Target, an Hpt domain from Faecalibacterium: MNGDYNNVLSRFYDEAMIKRLLGRFIGDTSFRALEQAMAEGDVQAAFNAAHTLRGVCQSLSFTQLCGTLDPITEALRGGNIAAAAADMDKAKREYDVTLSAIRACMEN

Starting binder, a nanobody of 115 residues: QVQLVESGGGLVQAGGSLRLSCAASGFIVSKVSMYWYRQAPGKEREWVAAILPAGGRLEYADSVKGRFTISRDNAKNTVYLQMNSLKPEDTAVYYCYVIYGGMYWGQGTQVTVSA

The two are predicted to dock like this:
């Protein structure tokens, strides 16, 4: 009896929480901010955006996107914007895949 | 809209030089970071050089430092890669790359360095 009640609450709570967190990701502008800072050569702004986006991805368990952002964030922490730019294409591809999956999920 | 067209590739003997050009349209090259990448057969693309906007800081991959020079001509809206002391290991398709409202690649230009 307790397992059925807890299972329903866990499942229901997971769905509502997941949709709320996914909506937050769609509204997040950190990838655009990262792109803009990279275009302008602003290492500090790029680091701040990458660090923020990585934190959002960690809280949502987007492991693949986090994996692409880790080397970017560490390059920018070290002041090396050119090295970070080398990995931006991979990060964009994974970001677009993640965003498409979220939008498909939210439409149901 | 954003377009990058590379040129200047060719066949050259080891120790020789080439100058690649990347003609850009849809943005101003002096206002954004510009990059060169290369891709050898069967390998992933690798970063080669970067030129940052205003101040013009230049960055190079370790494998090309001292041999390659990135520059730009703002009047022609064009970025260059001067490649000196070429080695067979430099054989690749060379791509111009920009981050400006997205990531954009040129079509590439082949560089072949014979022993």
């Amino acid at each position: 009896m307790n397992g059925d009640y807890n299972n329903v609450l866990s499942r229901f709570y997971d769905e509502a929480m997941i949709k709320r967190l996914l909506g937050r990701f769609i509204g997040d502008t950190s990838f655009r901010a990262l792109e803009q800072a990279m275009a302008e050569g602003d290492v500090q702004a790029a680091f701040n955006a990458a660090h923020t986006l990585r934190g959002v991805c960690q809280s949502l368990s987007f492991t693949q996107l986090c994996g692409t952002l880790d080397p970017i964030t560490e390059a920018l922490r070290g002041g090396n914007i050119a090295a970070a730019a080398a990995d931006m294409d991979k990060a964009k591809r994974e970001y677009d895949v993640t965003l498409s999956a979220i939008r498909a999920c939210m439409e149901n | 809209q954003v377009q990058l067209v590379e040129s200047g590739g060719g066949l050259v003997q080891a120790g020789g030089s080439l100058r690649l050009s990347c003609a850009a349209s849809g943005f101003i090259v002096s206002k954004v970071s510009m990059y060169w990448y290369r891709q050898a057969p069967g390998k992933e693309r690798e970063w080669v050089a970067a030129i940052l906007p205003a101040g013009g800081r230049l960055e190079y991959a370790d494998s090309v430092k001292g041999r390659f020079t990135i520059s730009r001509d703002n009047a022609k809206n064009t970025v260059y890669l001067q490649m000196n002391s070429l080695k067979p290991e430099d054989t690749a398709v060379y791509y111009c790359y920009v981050i400006y409202g997205g990531m954009y690649w040129g079509q590439g230009t082949q560089v072949t360095v014979s022993a």

The site was almost entirely helical. On the target, one stretch ran from Arg32 to Val43, with Gly41 in a loop, and another ran from Ile81 to Lys92. Small and hydrophobic side chains lay among charged ones such as Glu35, Glu40 and Asp89. Residues are numbered sequentially along each chain, not by an antibody scheme. All structures and binding changes here were predicted by computer, and none was observed experimentally.

The starting nanobody used all three binding loops. CDR1 lay against the target's Met38, Ala39 and Ala85, CDR2 reached the region around its Gly41 and Ile81, and CDR3 met its Glu35, Met38, Met88 and Lys92. The binder's framework joined in through Tyr37, Trp47 and Trp105. Each design was made from the best one so far, called the parent.

The first design changed the binder's Arg57 to Phe in CDR2 and Tyr100 to Arg in CDR3. The predicted effect on binding, judged against the parent, was a large reduction. Arg57 had hydrogen-bonded to the backbone of the target's Gly79, which a Phe side chain cannot do, while Tyr100 had no consistent partner. Losing that bond may have mattered, but the variant could not be placed reliably and neither edit was tried alone.

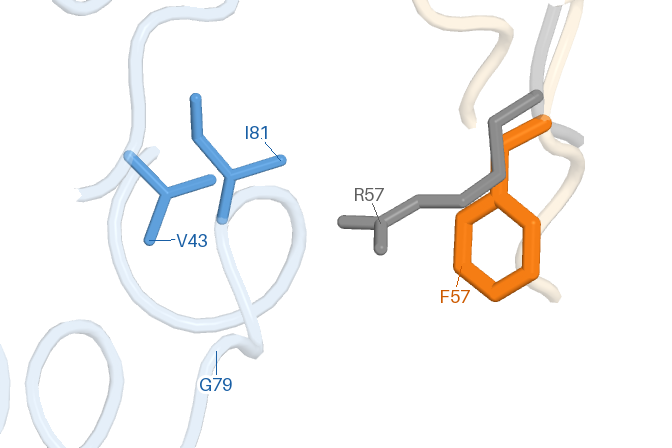
Arg57 to Phe near the target's Val43, Gly79 and Ile81, with the old side chain gray, the new one orange and target residues blue. Here and below, any dashes link polar atoms that lie close in one sampled model; the text follows the consensus of the predictions, so the two can differ.

After Gly101 to Arg in CDR3, predicted binding was better than the parent's. Both residues only grazed the target's Glu35, and the binder's Trp105 stopped resting against the target's Asp89, so the contacts did not explain the gain. Longer-range attraction between arginine and the acidic residues of the site is one possibility. This design became the parent.

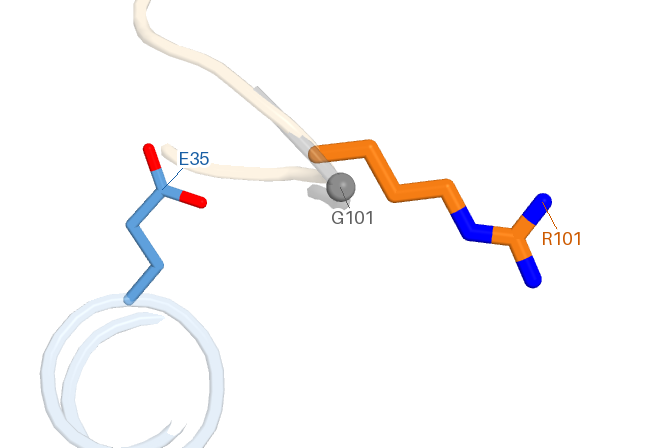
Gly101 to Arg beside the target's Glu35.

Combining Ile28 to Thr in CDR1, Leu52 to Trp in CDR2 and Tyr100 to Leu yielded a binder expected to grip about as firmly as the parent. Where Leu52 had just brushed the target's Gly41, the broad Trp ring covered Gly41, Val43 and Ile81. Leu100 lightly touched the target's Glu35, which gained a hydrogen bond from the backbone of the binder's Gly102. Position 28 stayed out of contact. The added contacts brought no net benefit, and the edits were dropped.

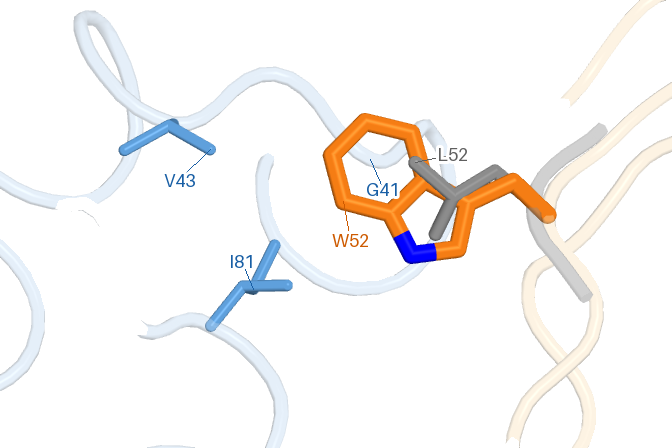
Leu52 to Trp with the target's Gly41, Val43 and Ile81.

The binder bearing Leu52 to Trp and its CDR2 neighbour Pro53 to Arg was predicted to engage the target far less tightly than the parent. Pro53 had leaned on the target's Glu40, and no dependable arrangement emerged for the variant. Adding a bulky ring while removing an adjacent rigid proline may have unsettled the loop in this parent.

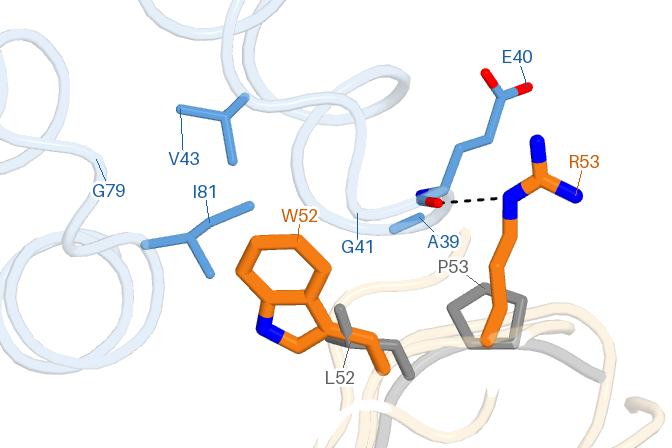
Leu52 to Trp and Pro53 to Arg near the target's Glu40, Gly41, Val43 and Ile81.

In simulations of the complex, the variant with Pro53 to Arg alone was predicted to bind less favorably than the parent. Arginine lay against the target's Glu40 as proline had, and the binder's Leu52 gained contact with the target's Ile81. No salt bridge appeared despite the opposite charges, and nothing in the contacts accounted for the loss. The parent stayed.

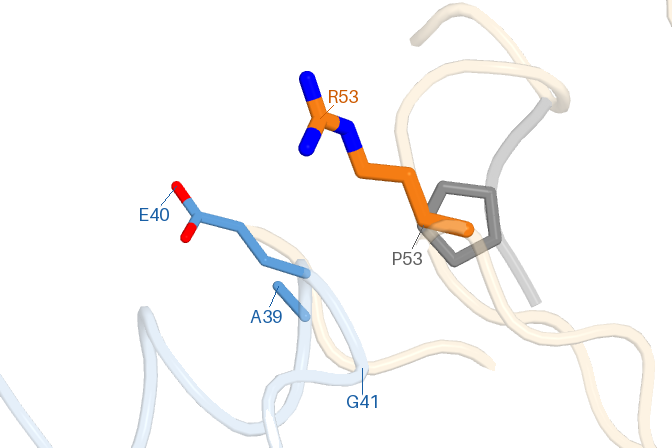
Pro53 to Arg beside the target's Ala39, Glu40 and Gly41.

The computed effect of Leu52 to Tyr, judged against the parent, was about neutral. The ring settled on the target's Ile81, and the binder's Ser33 gained hydrogen bonds to the target backbone at Met38, Ala39 and Gly41. Such bonds replace ones made to water, which may be why they added little. The edit was not kept.

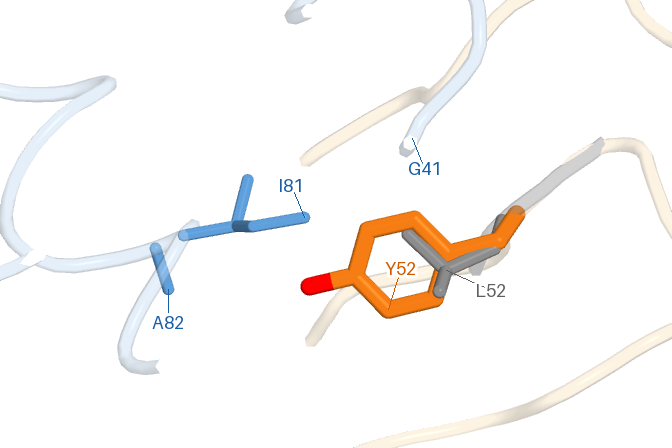
Leu52 to Tyr with the target's Gly41, Ile81 and Ala82.

After Arg101 to Tyr and Met103 to Phe, both in CDR3, modelled binding was far worse than the parent's. Met103 had fitted against the target's Met88, Asp89 and Lys92, and Arg101 had skimmed its Glu35. A rigid ring may not fit where flexible methionine did, or the lost charge may have mattered. With no trustworthy structure for the pair, the cause remained open.

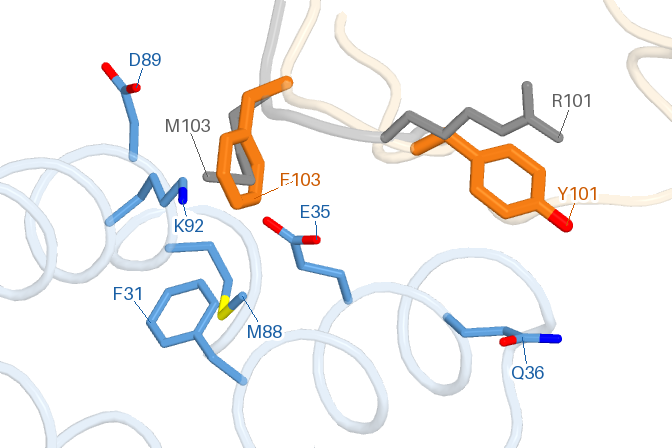
Arg101 to Tyr and Met103 to Phe near the target's Glu35, Met88, Asp89 and Lys92.

Gly102 to Asn in CDR3 yielded a binder predicted to grip less firmly than the parent. Asparagine kept a faint contact with the target's Glu35 and added another with Lys92. Glycine allows backbone angles that most residues find costly, so the edit may have strained the loop for little return.

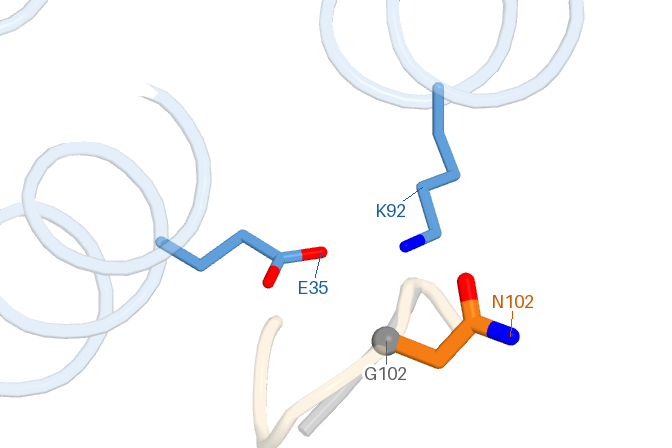
Gly102 to Asn with the target's Glu35 and Lys92.

The binder bearing Ser33 to Met in CDR1, Pro53 to Arg and Tyr100 to Leu was computed to engage the target more tightly than the parent. Met33 kept the backbone-to-backbone hydrogen bond with the target's Ala39 and laid its longer, hydrophobic side chain against Gly41 and Ile81. Arg53 took over proline's contact with the target's Glu40, and Leu100 brushed its Arg32 and Glu35. The binder's Gly102 gained a backbone hydrogen bond to that Glu35, as in the earlier Leu100 design, while Arg101 pressed against the target's Arg32 despite their like charges.

No single edit could be credited, and all three were carried forward. Arg53 had been unfavorable alone, so its companions either outweighed it or changed its effect.

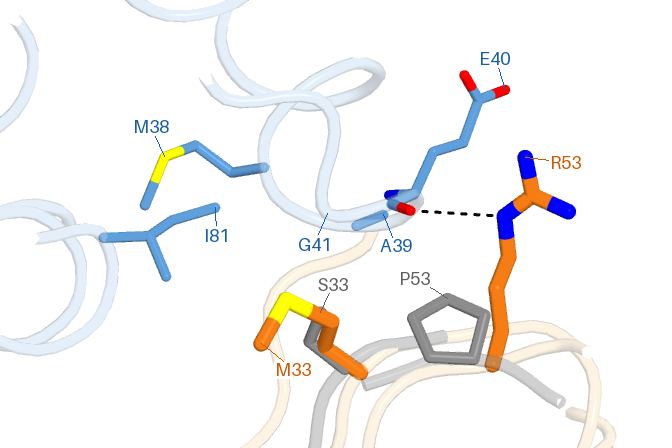
Ser33 to Met and Pro53 to Arg near the target's Ala39, Glu40, Gly41 and Ile81.

The predicted effect of Met103 to Leu, judged against this new parent, was a large reduction in binding. Leucine met the same target residues, Met88, Asp89 and Lys92, so a change of partners was not the explanation. Shape may have been: methionine is slender and unbranched, and could follow a surface that branched leucine fitted poorly.

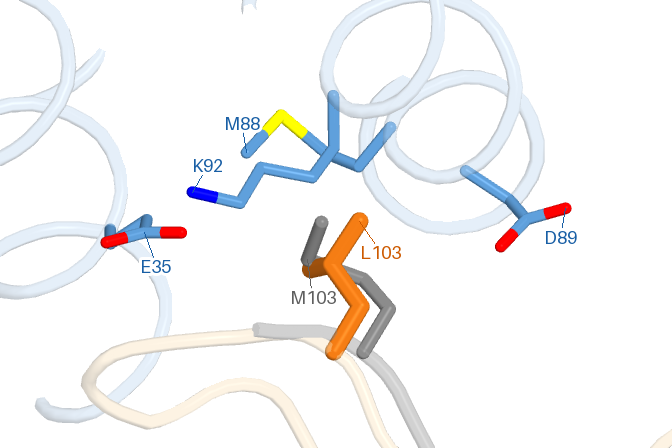
Met103 to Leu with the target's Glu35, Met88, Asp89 and Lys92.

After Tyr97 to Trp in CDR3, predicted binding was far worse than the parent's. Tyr97 had both rested on the target's Ala85 and hydrogen-bonded to its backbone. The variant found no convincing position, perhaps because tryptophan is larger and lacks the hydroxyl suited to that bond.

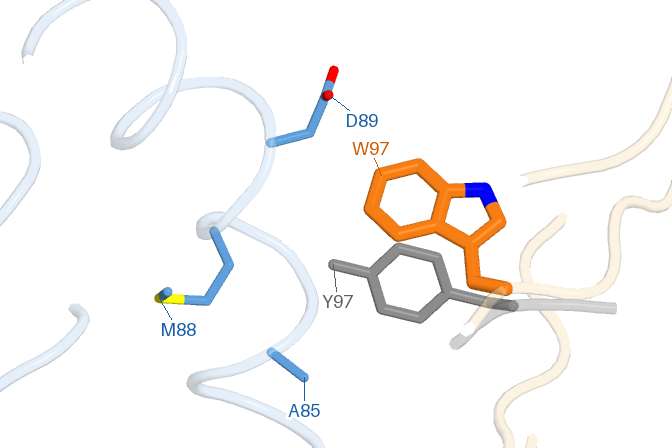
Tyr97 to Trp near the target's Ala85, Met88 and Asp89.

Val32 to Ala in CDR1 yielded a binder expected to hold the target less firmly than the parent did. Valine had touched the target's Ala39, and the shorter alanine lost that contact. The binder also lost the backbone bond from Met33 to Ala39, and both Ile99's packing and Gly102's bond with the target's Glu35. This suggests that valine helped seat two loops at once.

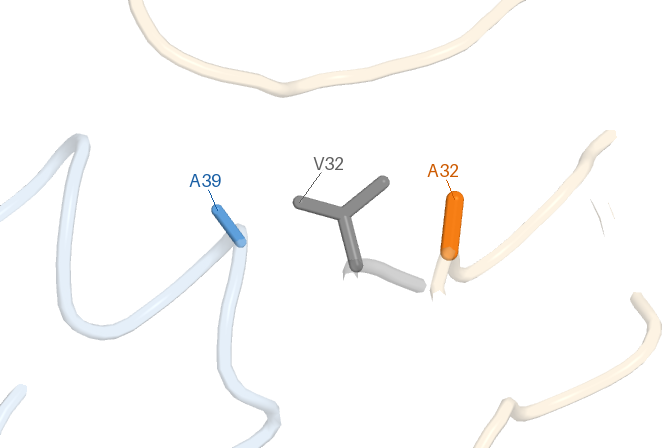
Val32 to Ala beside the target's Ala39.

With Met33 to Glu and Tyr35 to Phe in CDR1, plus Ile99 to Met in CDR3, the binder was predicted to engage far less tightly than the parent. Met33 had covered the target's Gly41 and Ile81, Tyr35 its Ala82 and Ala85, and Ile99 its Glu35, Met38, Ala85 and Met88. Placing a charge on a nonpolar patch is usually costly, but the new contacts were uncertain and any of the edits could have contributed.

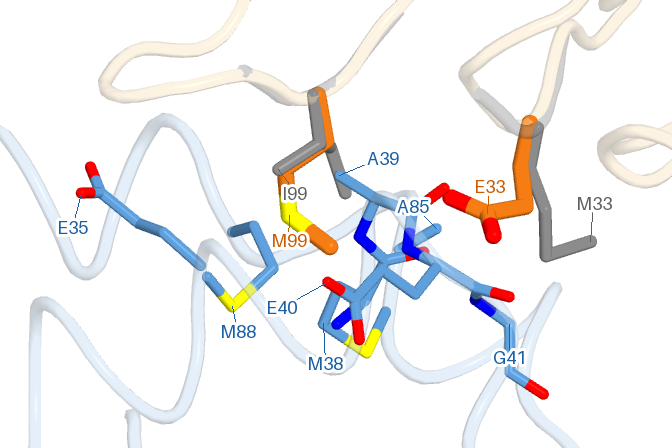
Ile99 to Met and Met33 to Glu, laid onto the parent's pose, near the target's Glu35, Met38, Gly41, Ala85 and Met88.

In simulations, the Leu100 to Ile variant was computed to bind less favorably than the parent. It traded glancing contacts with the target's Arg32 and Glu35 for an equally light one with Ala39. Isoleucine branches closer to the backbone and may have shifted the loop, though such faint contacts are thin evidence.

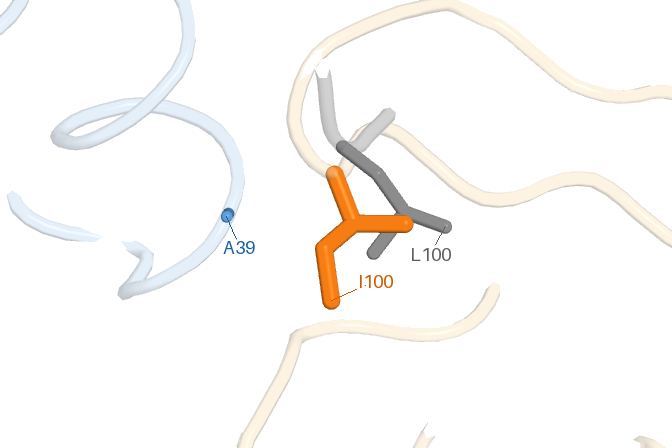
Leu100 to Ile beside the target's Ala39.

Another design combined Tyr35 to Phe, Ile99 to Val and Gly102 to Pro, and the computed effect was a large reduction in binding relative to the parent. Proline lacks the backbone NH with which glycine could bond to the target's Glu35. Valine shortened a side chain that had spanned both stretches of the site, and Phe removed the hydroxyl from a ring lying on the target's Ala82 and Ala85. The complex was too uncertain to tell these effects apart.

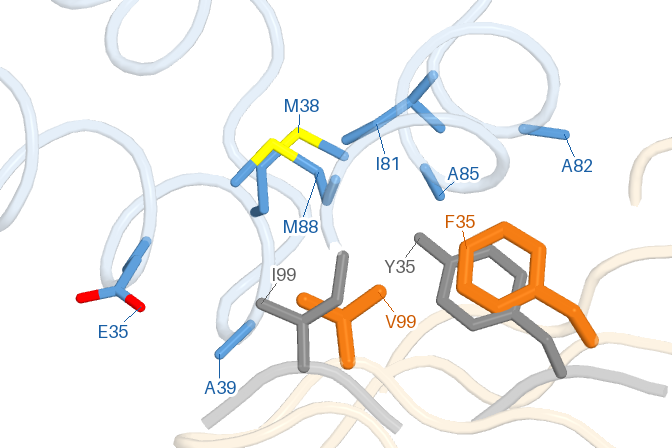
Ile99 to Val and Tyr35 to Phe near the target's Glu35, Met38, Ala82, Ala85 and Met88.

After Arg53 to Tyr, predicted binding was roughly on par with the parent's. Both side chains lay against the target's Glu40, which suggests that a positive charge was not essential there. Arginine stayed.

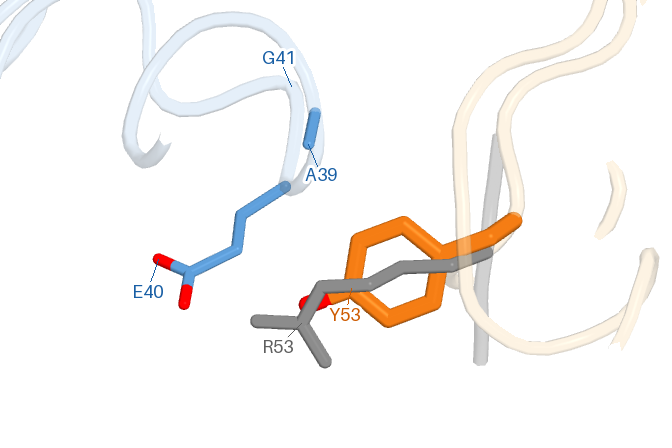
Arg53 to Tyr with the target's Ala39, Glu40 and Gly41.

Leu52 to Trp with Ala54 to Asp, both in CDR2, yielded a binder predicted to grip more firmly than the parent. Leu52 had no lasting contact in this parent, whereas tryptophan reached the target's Gly41 and Ile81. Position 54 stayed out of contact before and after. A flat ring suits the exposed backbone at a glycine, but Trp52 was never tried alone and earlier designs containing it had not improved, so Asp54 or the accumulated edits may have mattered. Both edits were kept.

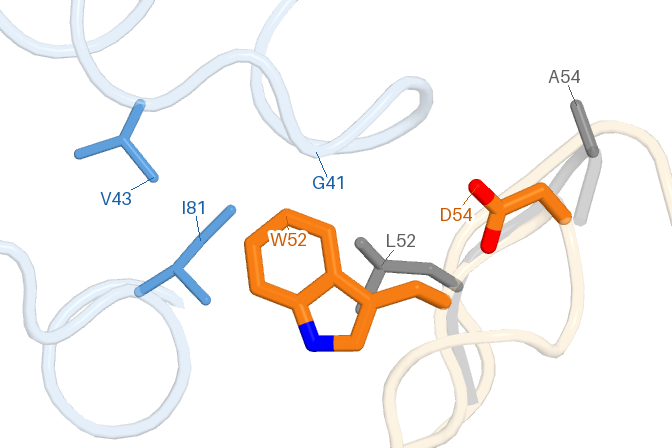
Leu52 to Trp and Ala54 to Asp near the target's Gly41, Val43 and Ile81.

The binder bearing Tyr35 to Leu and Gly102 to Ser was modelled as engaging far less tightly than that parent. Leucine kept contact with the target's Ala82 but lost Ala85, and serine merely grazed the target's Glu35 where glycine had made a backbone hydrogen bond. The binder's Met33 regained contact with the target's Ile81, apparently too little to compensate. Either edit could have been responsible.

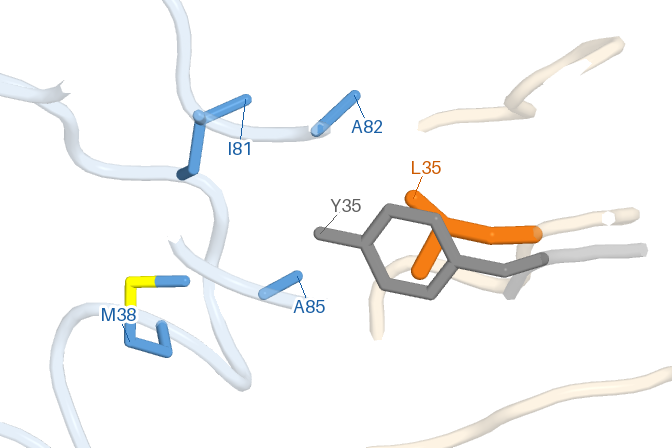
Tyr35 to Leu with the target's Met38, Ile81, Ala82 and Ala85.

The best design overall carried Ser33 to Met, Leu52 to Trp, Pro53 to Arg, Ala54 to Asp, Tyr100 to Leu and Gly101 to Arg. It was predicted to bind far better than the starting nanobody, with a confidently modelled interface.

Its sequence: QVQLVESGGGLVQAGGSLRLSCAASGFIVSKVMMYWYRQAPGKEREWVAAIWRDGGRLEYADSVKGRFTISRDNAKNTVYLQMNSLKPEDTAVYYCYVILRGMYWGQGTQVTVSA

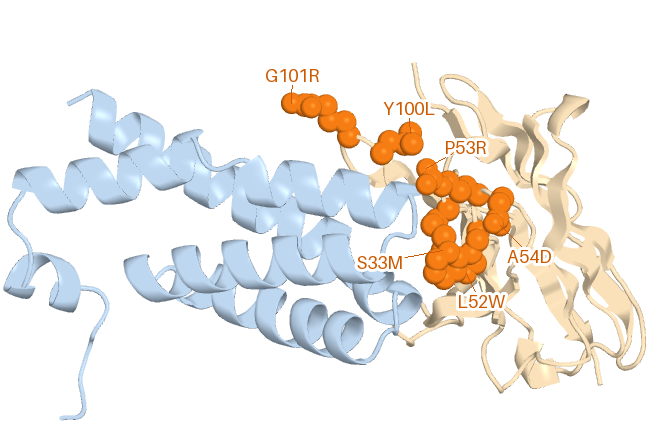
The whole final complex, with the target pale blue, the binder pale orange and side chains that differ from the start as orange spheres.

The predictions favored a binder that covered the target's small and hydrophobic residues while hydrogen-bonding to its backbone. Around the target's Ala39, Gly41 and Ile81, that meant Val32, Met33 and Trp52, the latter two supported only in combination with other edits. Over its Ala82, Ala85 and Ala86, it meant aromatic rings: Tyr35, Tyr97 and the unedited Tyr37 and Trp47. Ile99 and slender Met103 covered the target's Met88, while Gly102 bonded to its Glu35 and Trp105 to its Asp89. At the edges of the binder's interface, Arg was preferred to Gly at 101 and Leu to Ile at 100, and position 53 accepted Arg or Tyr about equally.

The predictions argued against shrinking the binder's Val32, enlarging Tyr97, branching Met103 or replacing Gly102. Every design that altered Tyr35 or Ile99 also fared far worse, though always with other edits present. Extra contacts alone did not ensure better predicted binding, and edits that had failed in one setting could still belong to a better combination.